# Fitting a nanobody to the helices of FliS

An arginine stands on a helix of FliS, its positive charge surrounded by hydrophobic neighbors. This *Domibacillus* flagellar export chaperone is our target, and the binder is a nanobody of 118 residues. The structures and binding effects described here are all model predictions, so experiments might tell a different story.

Target sequence: MNRKQAREMYVQNAIATASPVEMASLLLQESIKCMKKAKVSMEGSNRFEQNLHLKRAQQCIMEIVPFLNEKTKEGQSVSIVYRRINAMLVEANVKSDLVLIDEAERMVSSLYQAWQDSRKPQ

Starting nanobody: QVQLVESGGGLVQAGGSLRLSCAASRSISGIDAMGWYRQAPGKQRELVADISSRGSTIYADSVKGRFTIARDNAKNTAYLQMNSLKPEDTAVYYCNAEKLGRGIIQLWGQGTQVTVSS

Folding the sequences together gives this model.
Amino acid sequence: MNRKQAREMYVQNAIATASPVEMASLLLQESIKCMKKAKVSMEGSNRFEQNLHLKRAQQCIMEIVPFLNEKTKEGQSVSIVYRRINAMLVEANVKSDLVLIDEAERMVSSLYQAWQDSRKPQ
Amino acid sequence: QVQLVESGGGLVQAGGSLRLSCAASRSISGIDAMGWYRQAPGKQRELVADISSRGSTIYADSVKGRFTIARDNAKNTAYLQMNSLKPEDTAVYYCNAEKLGRGIIQLWGQGTQVTVSS
């Protein structure tokens, strides 16, 4: 098993056994890693890898949405943020726009920090 | 208390134009993005247009080429120029502002009605 396959298997297994909060944190981390890989691919003009990494980042972002409680105002507001990030990644892929990816990464990093804070003992 | 205040909505004939404005009631440091969402009766609120502090724009496919978003960062004001309006554009339009920190803080306007008659 090569290094790439081992990493993908590890991430998938962790998600399958994690609590909803821990699962969201892992998905946000994976999305950030994919955005960084997409930026490298974009700088190297590798459109195939750019598309692969951005679609994976989008998948990670959108997998969180079903776990949000959209019956509340808070859940609806957070869902809108995730959908906006997805729209940013789509546009960045179409335009090969590094600035949009960087902005999306900043947003995801802010969300990741909020999820990390929610796991702290009170 | 910071409020977003929308203006410029109303009734217009198909093919017409409207310009929406959204301003913060007080100066807010560090607004990372401002945008417009819309909601028609019985539908979910959808993104119409968004603009970052760096000027990067996003448009819904349904409005590309017809709507233009602009922003005055110094005044924390966003503008939405809506041209070639269609009855399908009829909705309540909401201004949004986002600030990044430990999480994402969202500010919403009260909404302004846009009605496009055939």

Numbering runs sequentially along each chain, without an antibody scheme. The arginine is target Arg84, which initially forms salt bridges with binder Asp50 and Glu98. Each step modifies the reference, meaning the best design so far. Substitutions always belong to the binder.

## 1. S53R and S56R

Together, S53R and S56R in CDR2 are expected to enhance affinity. Ser56 touched target Leu100; Arg56 also reaches target Val99 and Asp97, forming a salt bridge with the latter. Arginine suits this spot, with a hydrocarbon stem for packing and a charged tip for the acid. Position 53 makes no stable contact before or after, so Arg56 is the likelier contributor, though it is not tested alone. Both enter the reference.

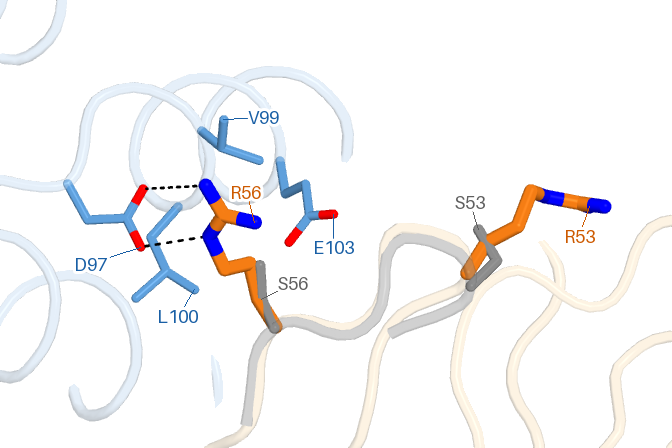
S56R and S53R with target Asp97, Val99, Leu100 and Glu103; old side chains are gray, new ones orange and target residues blue. The close-ups each come from a single predicted structure, whose polar contacts are dashed; the text counts only contacts that most of the models share.

## 2. L100N

With L100N in CDR3, predicted binding is much weaker. The leucine rested against target Arg106 and Met107, and the variant has no reliable binding pose. A small polar amide is probably a poor cover for methionine. Leucine stays.

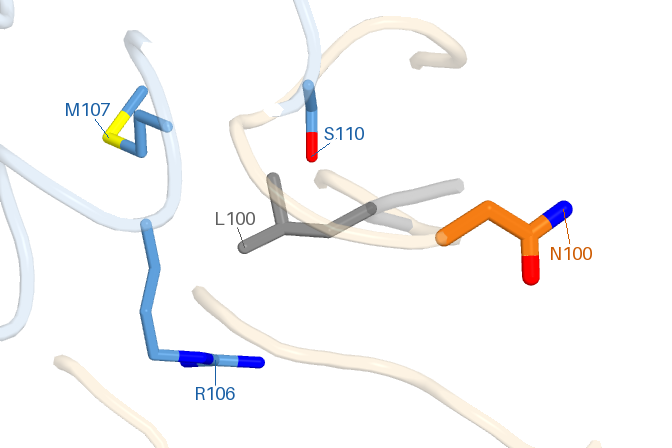
L100N, overlaid on the earlier pose, with target Arg106, Met107 and Ser110.

## 3. I58F and G101H

Combining I58F and G101H is predicted to destabilize the complex severely. Binder Ile58 lay against target Met88, Glu91 and Leu100, while the Gly101 backbone hydrogen-bonded to target Ser110. Either new ring might crowd its site, but the variant cannot be placed with confidence. Neither is kept.

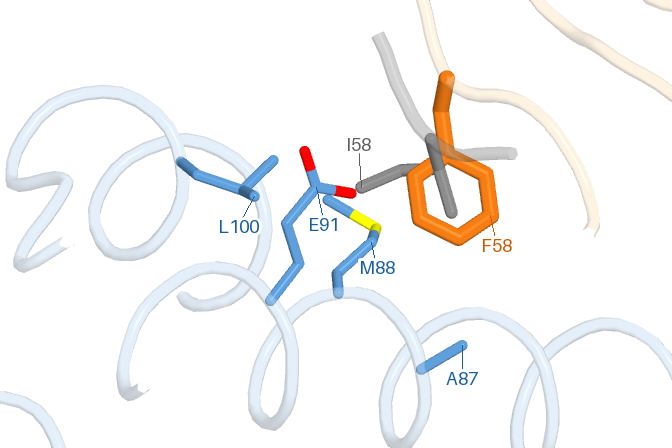
I58F with target Ala87, Met88, Glu91 and Leu100.

## 4. D32Y

D32Y in CDR1 is expected to reduce affinity sharply. Aspartate formed a salt bridge with target Arg106, which a bulky, neutral tyrosine cannot reproduce. That may be why no dependable pose emerges. Asp32 remains.

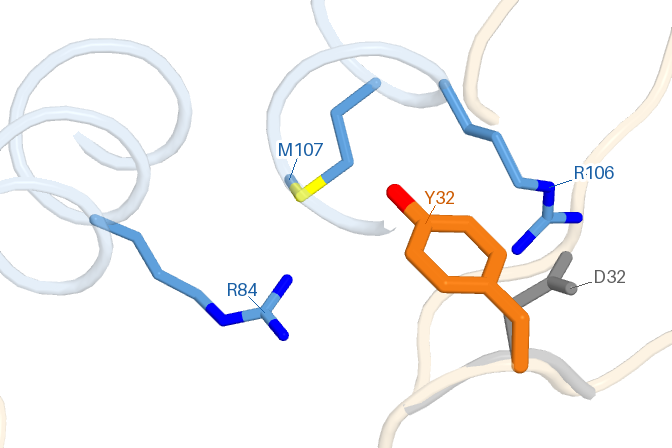
D32Y, overlaid on the earlier pose, with target Arg84, Arg106 and Met107.

## 5. L100I and R102S

Predicted binding is weaker with L100I and R102S. Binder Ile100 keeps target Met107 but trades Arg106 for Ser110. Binder Ser102 only grazes target Ala114, giving up arginine's contact with Gln113 and salt bridge to Asp117.

Elsewhere, binder Gln106 gains target Ser77, but the binder's Lys64 salt bridge, Gly103 backbone hydrogen bond and Ile58 contact with target Leu100 disappear. These losses plausibly outweigh the gains, and the reference stands.

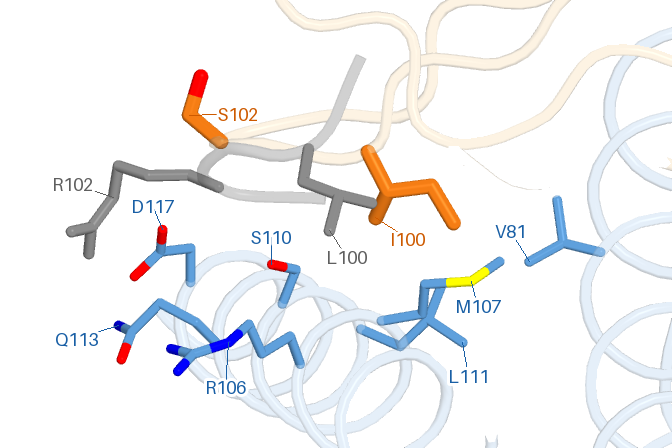
L100I and R102S with target Arg106, Met107, Ser110, Gln113 and Asp117.

## 6. S52H, I58K, E98H and G103K

The set S52H, I58K, E98H and G103K is predicted to destabilize the complex greatly. Binder Ser52 hydrogen-bonded to target Glu103, Ile58 covered target Met88, Glu98 paired with target Arg84, and Gly103 bonded to the backbone of target Ser110. With all these altered and the pose uncertain, no single cause can be identified. The set is dropped.

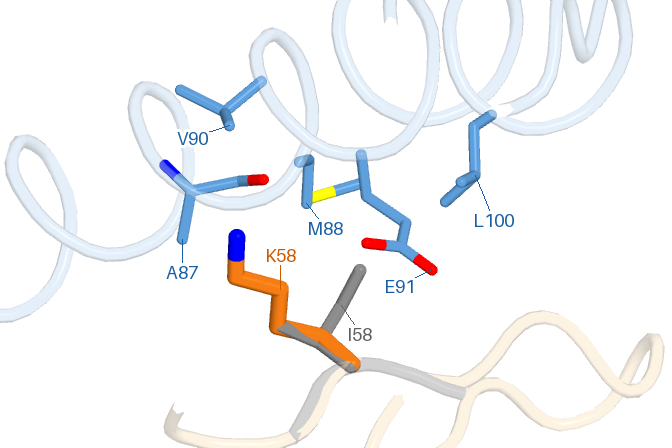
I58K, overlaid on the earlier pose, with target Ala87, Met88, Glu91 and Leu100.

## 7. D32H and R102S

D32H with R102S is expected to reduce affinity substantially. The pair removes the charges that met target Arg106 and Asp117, and no convincing pose remains. Step 5 retained a pose with R102S, which casts suspicion on His32 without isolating it. Both are discarded.

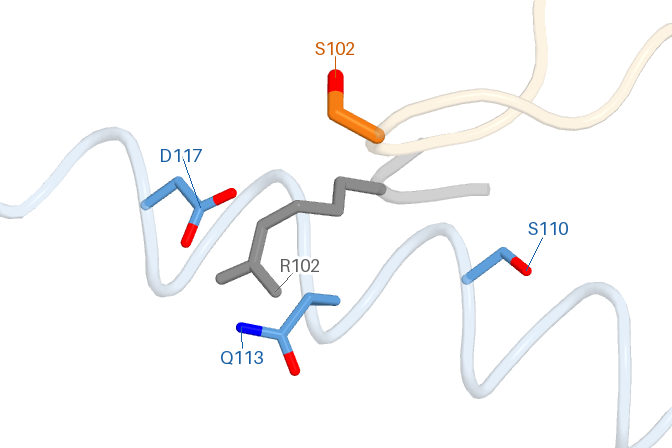
R102S, overlaid on the earlier pose, with target Ser110, Gln113 and Asp117.

## 8. L100R and I104V

For L100R plus I104V, predicted binding is far weaker. Binder Arg100 would bring positive charge close to target Arg106, and valine shortens a side chain that covered target Val81, Met107 and Leu111. Repulsion and poorer packing are both plausible, though there is no trustworthy pose to check. The reference is unchanged.

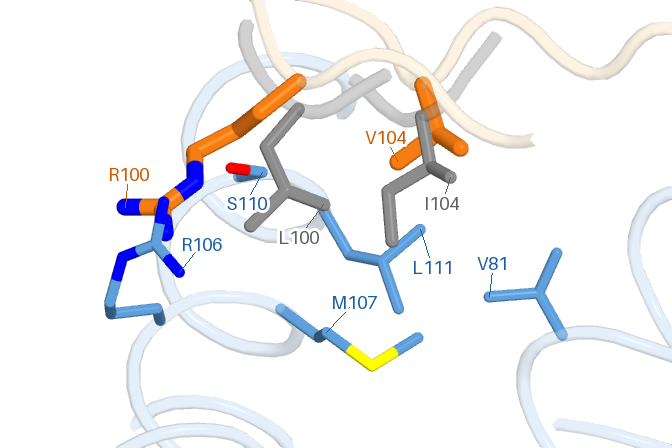
I104V and L100R, overlaid on the earlier pose, with target Val81, Arg106, Met107 and Leu111.

## 9. D50G and R102Q

D50G and R102Q are predicted to destabilize the complex markedly, leaving its geometry unresolved. Glycine removes the side chain that lay against target Arg84 and balanced its charge, while glutamine cannot form the salt bridge to target Asp117. Either loss could matter, and neither substitution is retained.

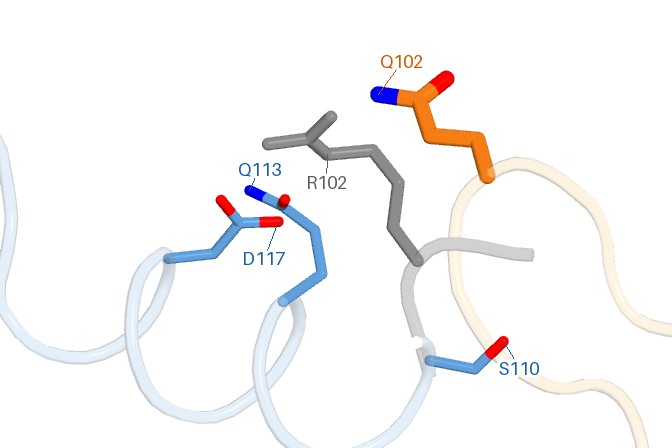
R102Q, overlaid on the earlier pose, with target Ser110, Gln113 and Asp117.

## 10. D50S, R54F, R56G and G101P

Introducing D50S, R54F, R56G and G101P is expected to reduce affinity drastically. The binder loses charged partners for target Arg84 and Asp97 and changes the residue resting on target Val99. Proline may also distort the CDR3 backbone that bonded to target Ser110. No credible pose helps separate these effects, and the set is rejected.

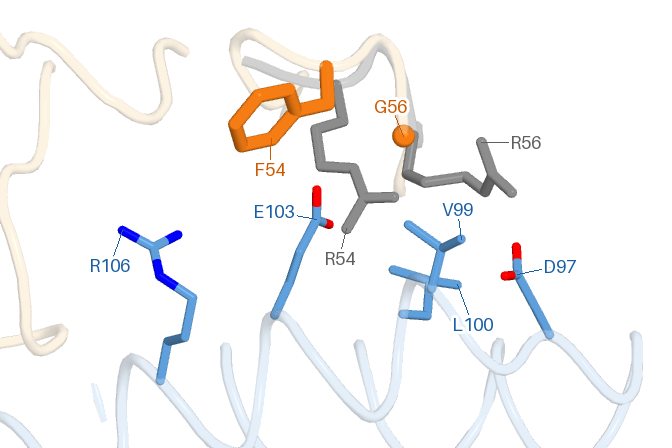
R54F and R56G, overlaid on the earlier pose, with target Asp97, Val99, Leu100 and Glu103.

## 11. D32L, D50E, T57L and I58T

Predicted binding is much weaker with D32L, D50E, T57L and I58T. Leucine cannot pair with target Arg106, glutamate lengthens the acid facing target Arg84, and threonine offers target Met88 less hydrophobic surface. Binder Thr57 had only brushed target Glu91. The pose is too uncertain to assign blame, and nothing carries forward.

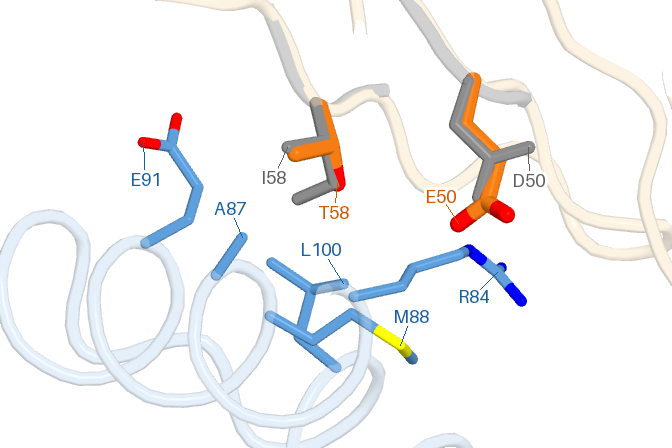
I58T and D50E, overlaid on the earlier pose, with target Arg84, Ala87, Met88 and Glu91.

## 12. E98D

E98D in CDR3 is predicted to destabilize the complex severely. Glutamate formed a salt bridge with target Arg84, and aspartate carries the same charge on a shorter arm. It may leave that charge poorly paired near hydrophobic surface, although no reliable pose confirms this. Glu98 stays.

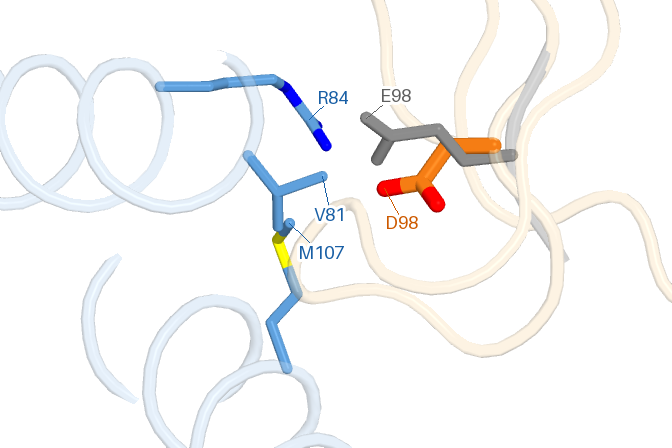
E98D, overlaid on the earlier pose, with target Val81, Arg84 and Met107.

## 13. L100Y

L100Y is expected to enhance affinity. Tyrosine preserves leucine's contacts with target Arg106 and Met107 and adds a hydrogen bond to target Arg84, which framework Leu47 now touches too. Unlike asparagine, it offers a polar group along with a broad packing surface, a likely reason for the gain. Tyr100 joins the reference.

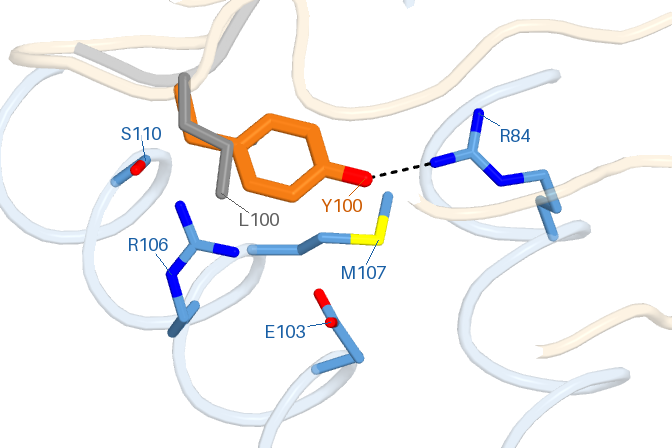
L100Y with target Arg84, Glu103, Arg106, Met107 and Ser110.

## 14. D50S, S52Y, G101K and I104Y

With D50S, S52Y, G101K and I104Y, predicted binding is far weaker. Binder Ser50 reduces the salt bridge with target Arg84 to a hydrogen bond, and Lys101 loses glycine's bond to target Ser110. Binder Tyr100 switches its hydrogen bonding from target Arg84 to Glu103 and Ser110.

There are gains too: binder Tyr52 adds contact with target Met88, and Tyr104 keeps its hydrophobic partners while bonding to target Arg84 and Ser110. The lost salt bridge may matter, but contacts alone hardly explain so large a drop. The reference holds.

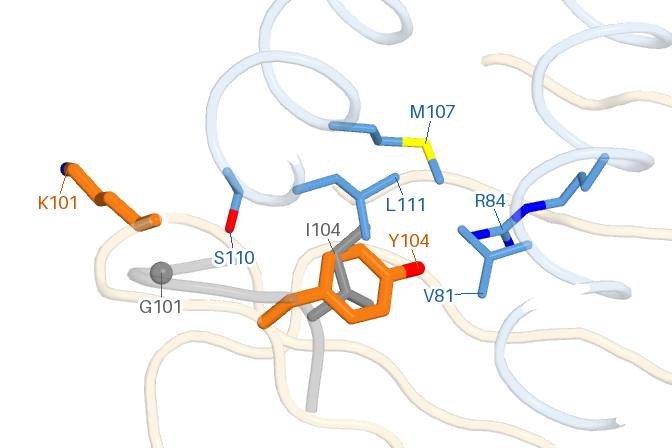
I104Y and G101K with target Val81, Arg84, Met107, Ser110 and Leu111.

## 15. A33V, S52T, E98L and Y100L

Together, A33V, S52T, E98L and Y100L are predicted to stabilize the complex. Where alanine only skimmed target Arg84, binder Val33 fits against it and Met107. Binder Thr52 adds a hydrogen bond to target Glu103, as do the backbones of binder Arg53 and Arg54.

Binder Leu98 gives up the Arg84 salt bridge and meets target Val81. The restored binder Leu100 leaves target Arg84 and Arg106, covering Val81, Met107 and Leu111. Hydrophobic packing seems to compensate for the lost polar bonds, though no substitution can be credited individually. This becomes the reference.

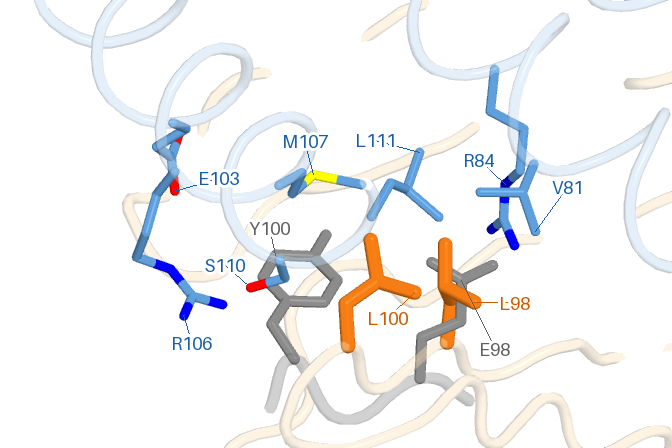
Y100L and E98L with target Val81, Arg84, Met107 and Leu111.

## 16. D32G, V33L, T52I and N96L

D32G, V33L, T52I and N96L are expected to reduce affinity. Binder Gly32 loses the salt bridge to target Arg106, and Leu33, though larger than valine, makes only glancing contact. Binder Ile52 still touches target Glu103 but cannot hydrogen-bond through its side chain. Target Arg84 loses its bonds to binder Asn96 and Tyr37. New contacts elsewhere apparently fail to offset these losses, so the set is dropped.

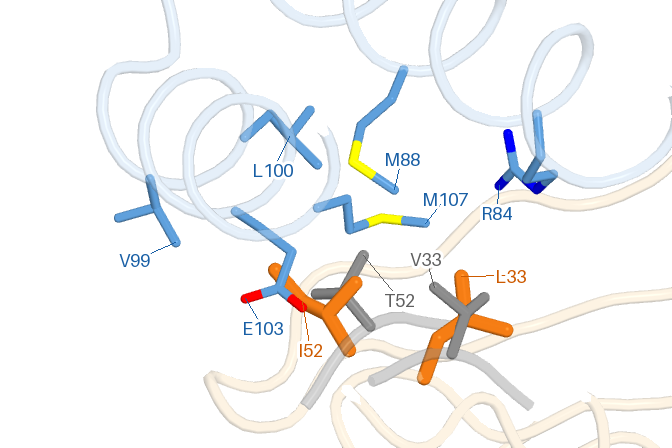
T52I and V33L with target Arg84, Met88, Glu103 and Met107.

## 17. R54Q and N96Y

R54Q with N96Y is predicted to destabilize the complex greatly. Binder Gln54 still touches target Glu103 but loses the backbone bond to it and the contact with Val99. Binder Tyr96 scarcely meets target Arg84, which again loses its bonds from positions 96 and 37. CDR1 also loses contact with target Met107. Despite some new CDR3 contacts, the interface seems to loosen, and neither substitution is kept.

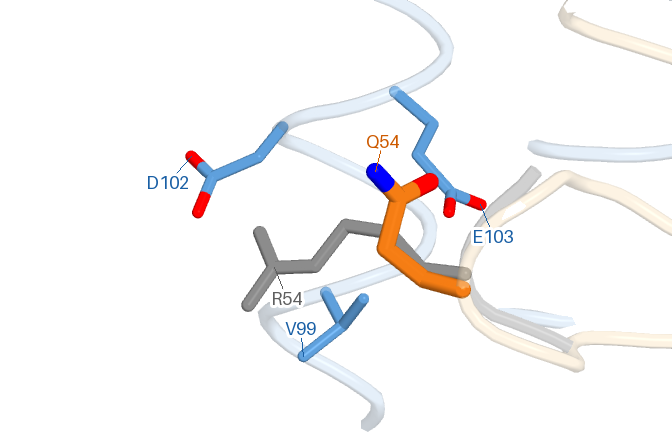
R54Q with target Val99, Asp102 and Glu103.

## 18. R53N and R54L

Predicted binding is about the same with R53N and R54L. Both positions keep their backbone bonds to target Glu103, and binder Leu54 covers target Val99 and Glu103 as arginine did. Asn53 removes a positive charge near target Arg106, with no evident net benefit. Backbone placement and packing probably matter more than charge here. The reference stays.

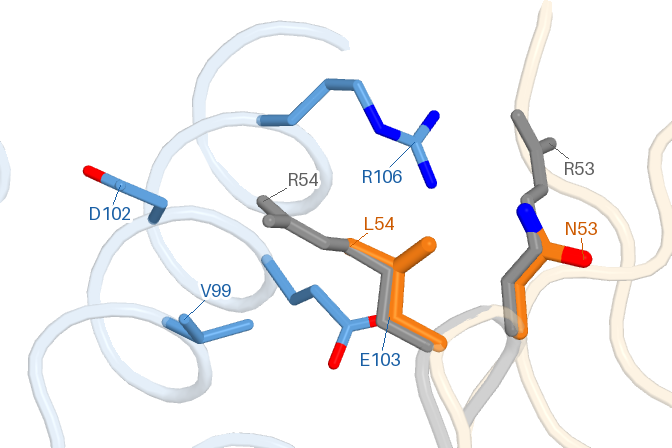
R54L and R53N with target Val99, Asp102, Glu103 and Arg106.

## What FliS wants from a binder

The best design comes from step 15 and differs from the start by A33V, S52T, S53R, S56R and E98L. Its interface is modelled with confidence, and its predicted binding is far stronger than the original's.

Final nanobody: QVQLVESGGGLVQAGGSLRLSCAASRSISGIDVMGWYRQAPGKQRELVADITRRGRTIYADSVKGRFTIARDNAKNTAYLQMNSLKPEDTAVYYCNALKLGRGIIQLWGQGTQVTVSS

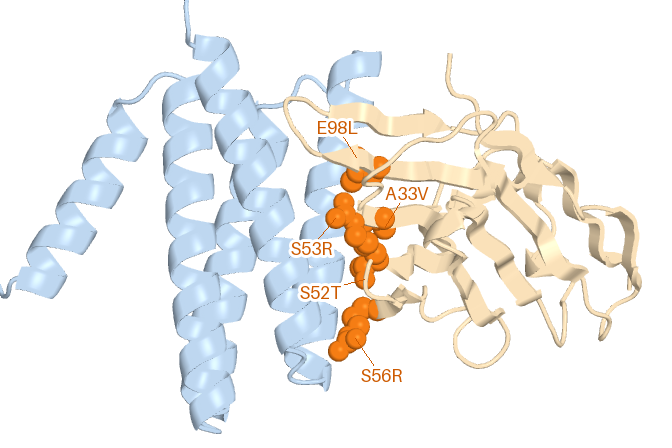
The final complex, with the target pale blue, the binder pale orange and side chains that differ from the start as orange spheres.

The predictions favor polar partners around target Arg84: binder Asp50 for a salt bridge, with Tyr37 and Asn96 for hydrogen bonds. They also favor binder Asp32 opposite target Arg106, Arg56 opposite target Asp97, and a small hydroxyl-bearing residue at position 52 beside target Glu103.

The remaining surface suits hydrophobic side chains. Binder Val33, Leu98, Leu100 and Ile104 share the patch formed by target Val78, Val81, Met107 and Leu111, while binder Ile58 covers target Ala87 and Met88. Binder positions 53 and 54 appear able to do without their charges.

The clearest substitutions to avoid, each tested alone, are D32Y, E98D and L100N. Replacing binder Asp50, Ile58, Asn96, Gly101 or Arg102 also goes with weaker predicted binding, although each of those changes comes only in combination with others.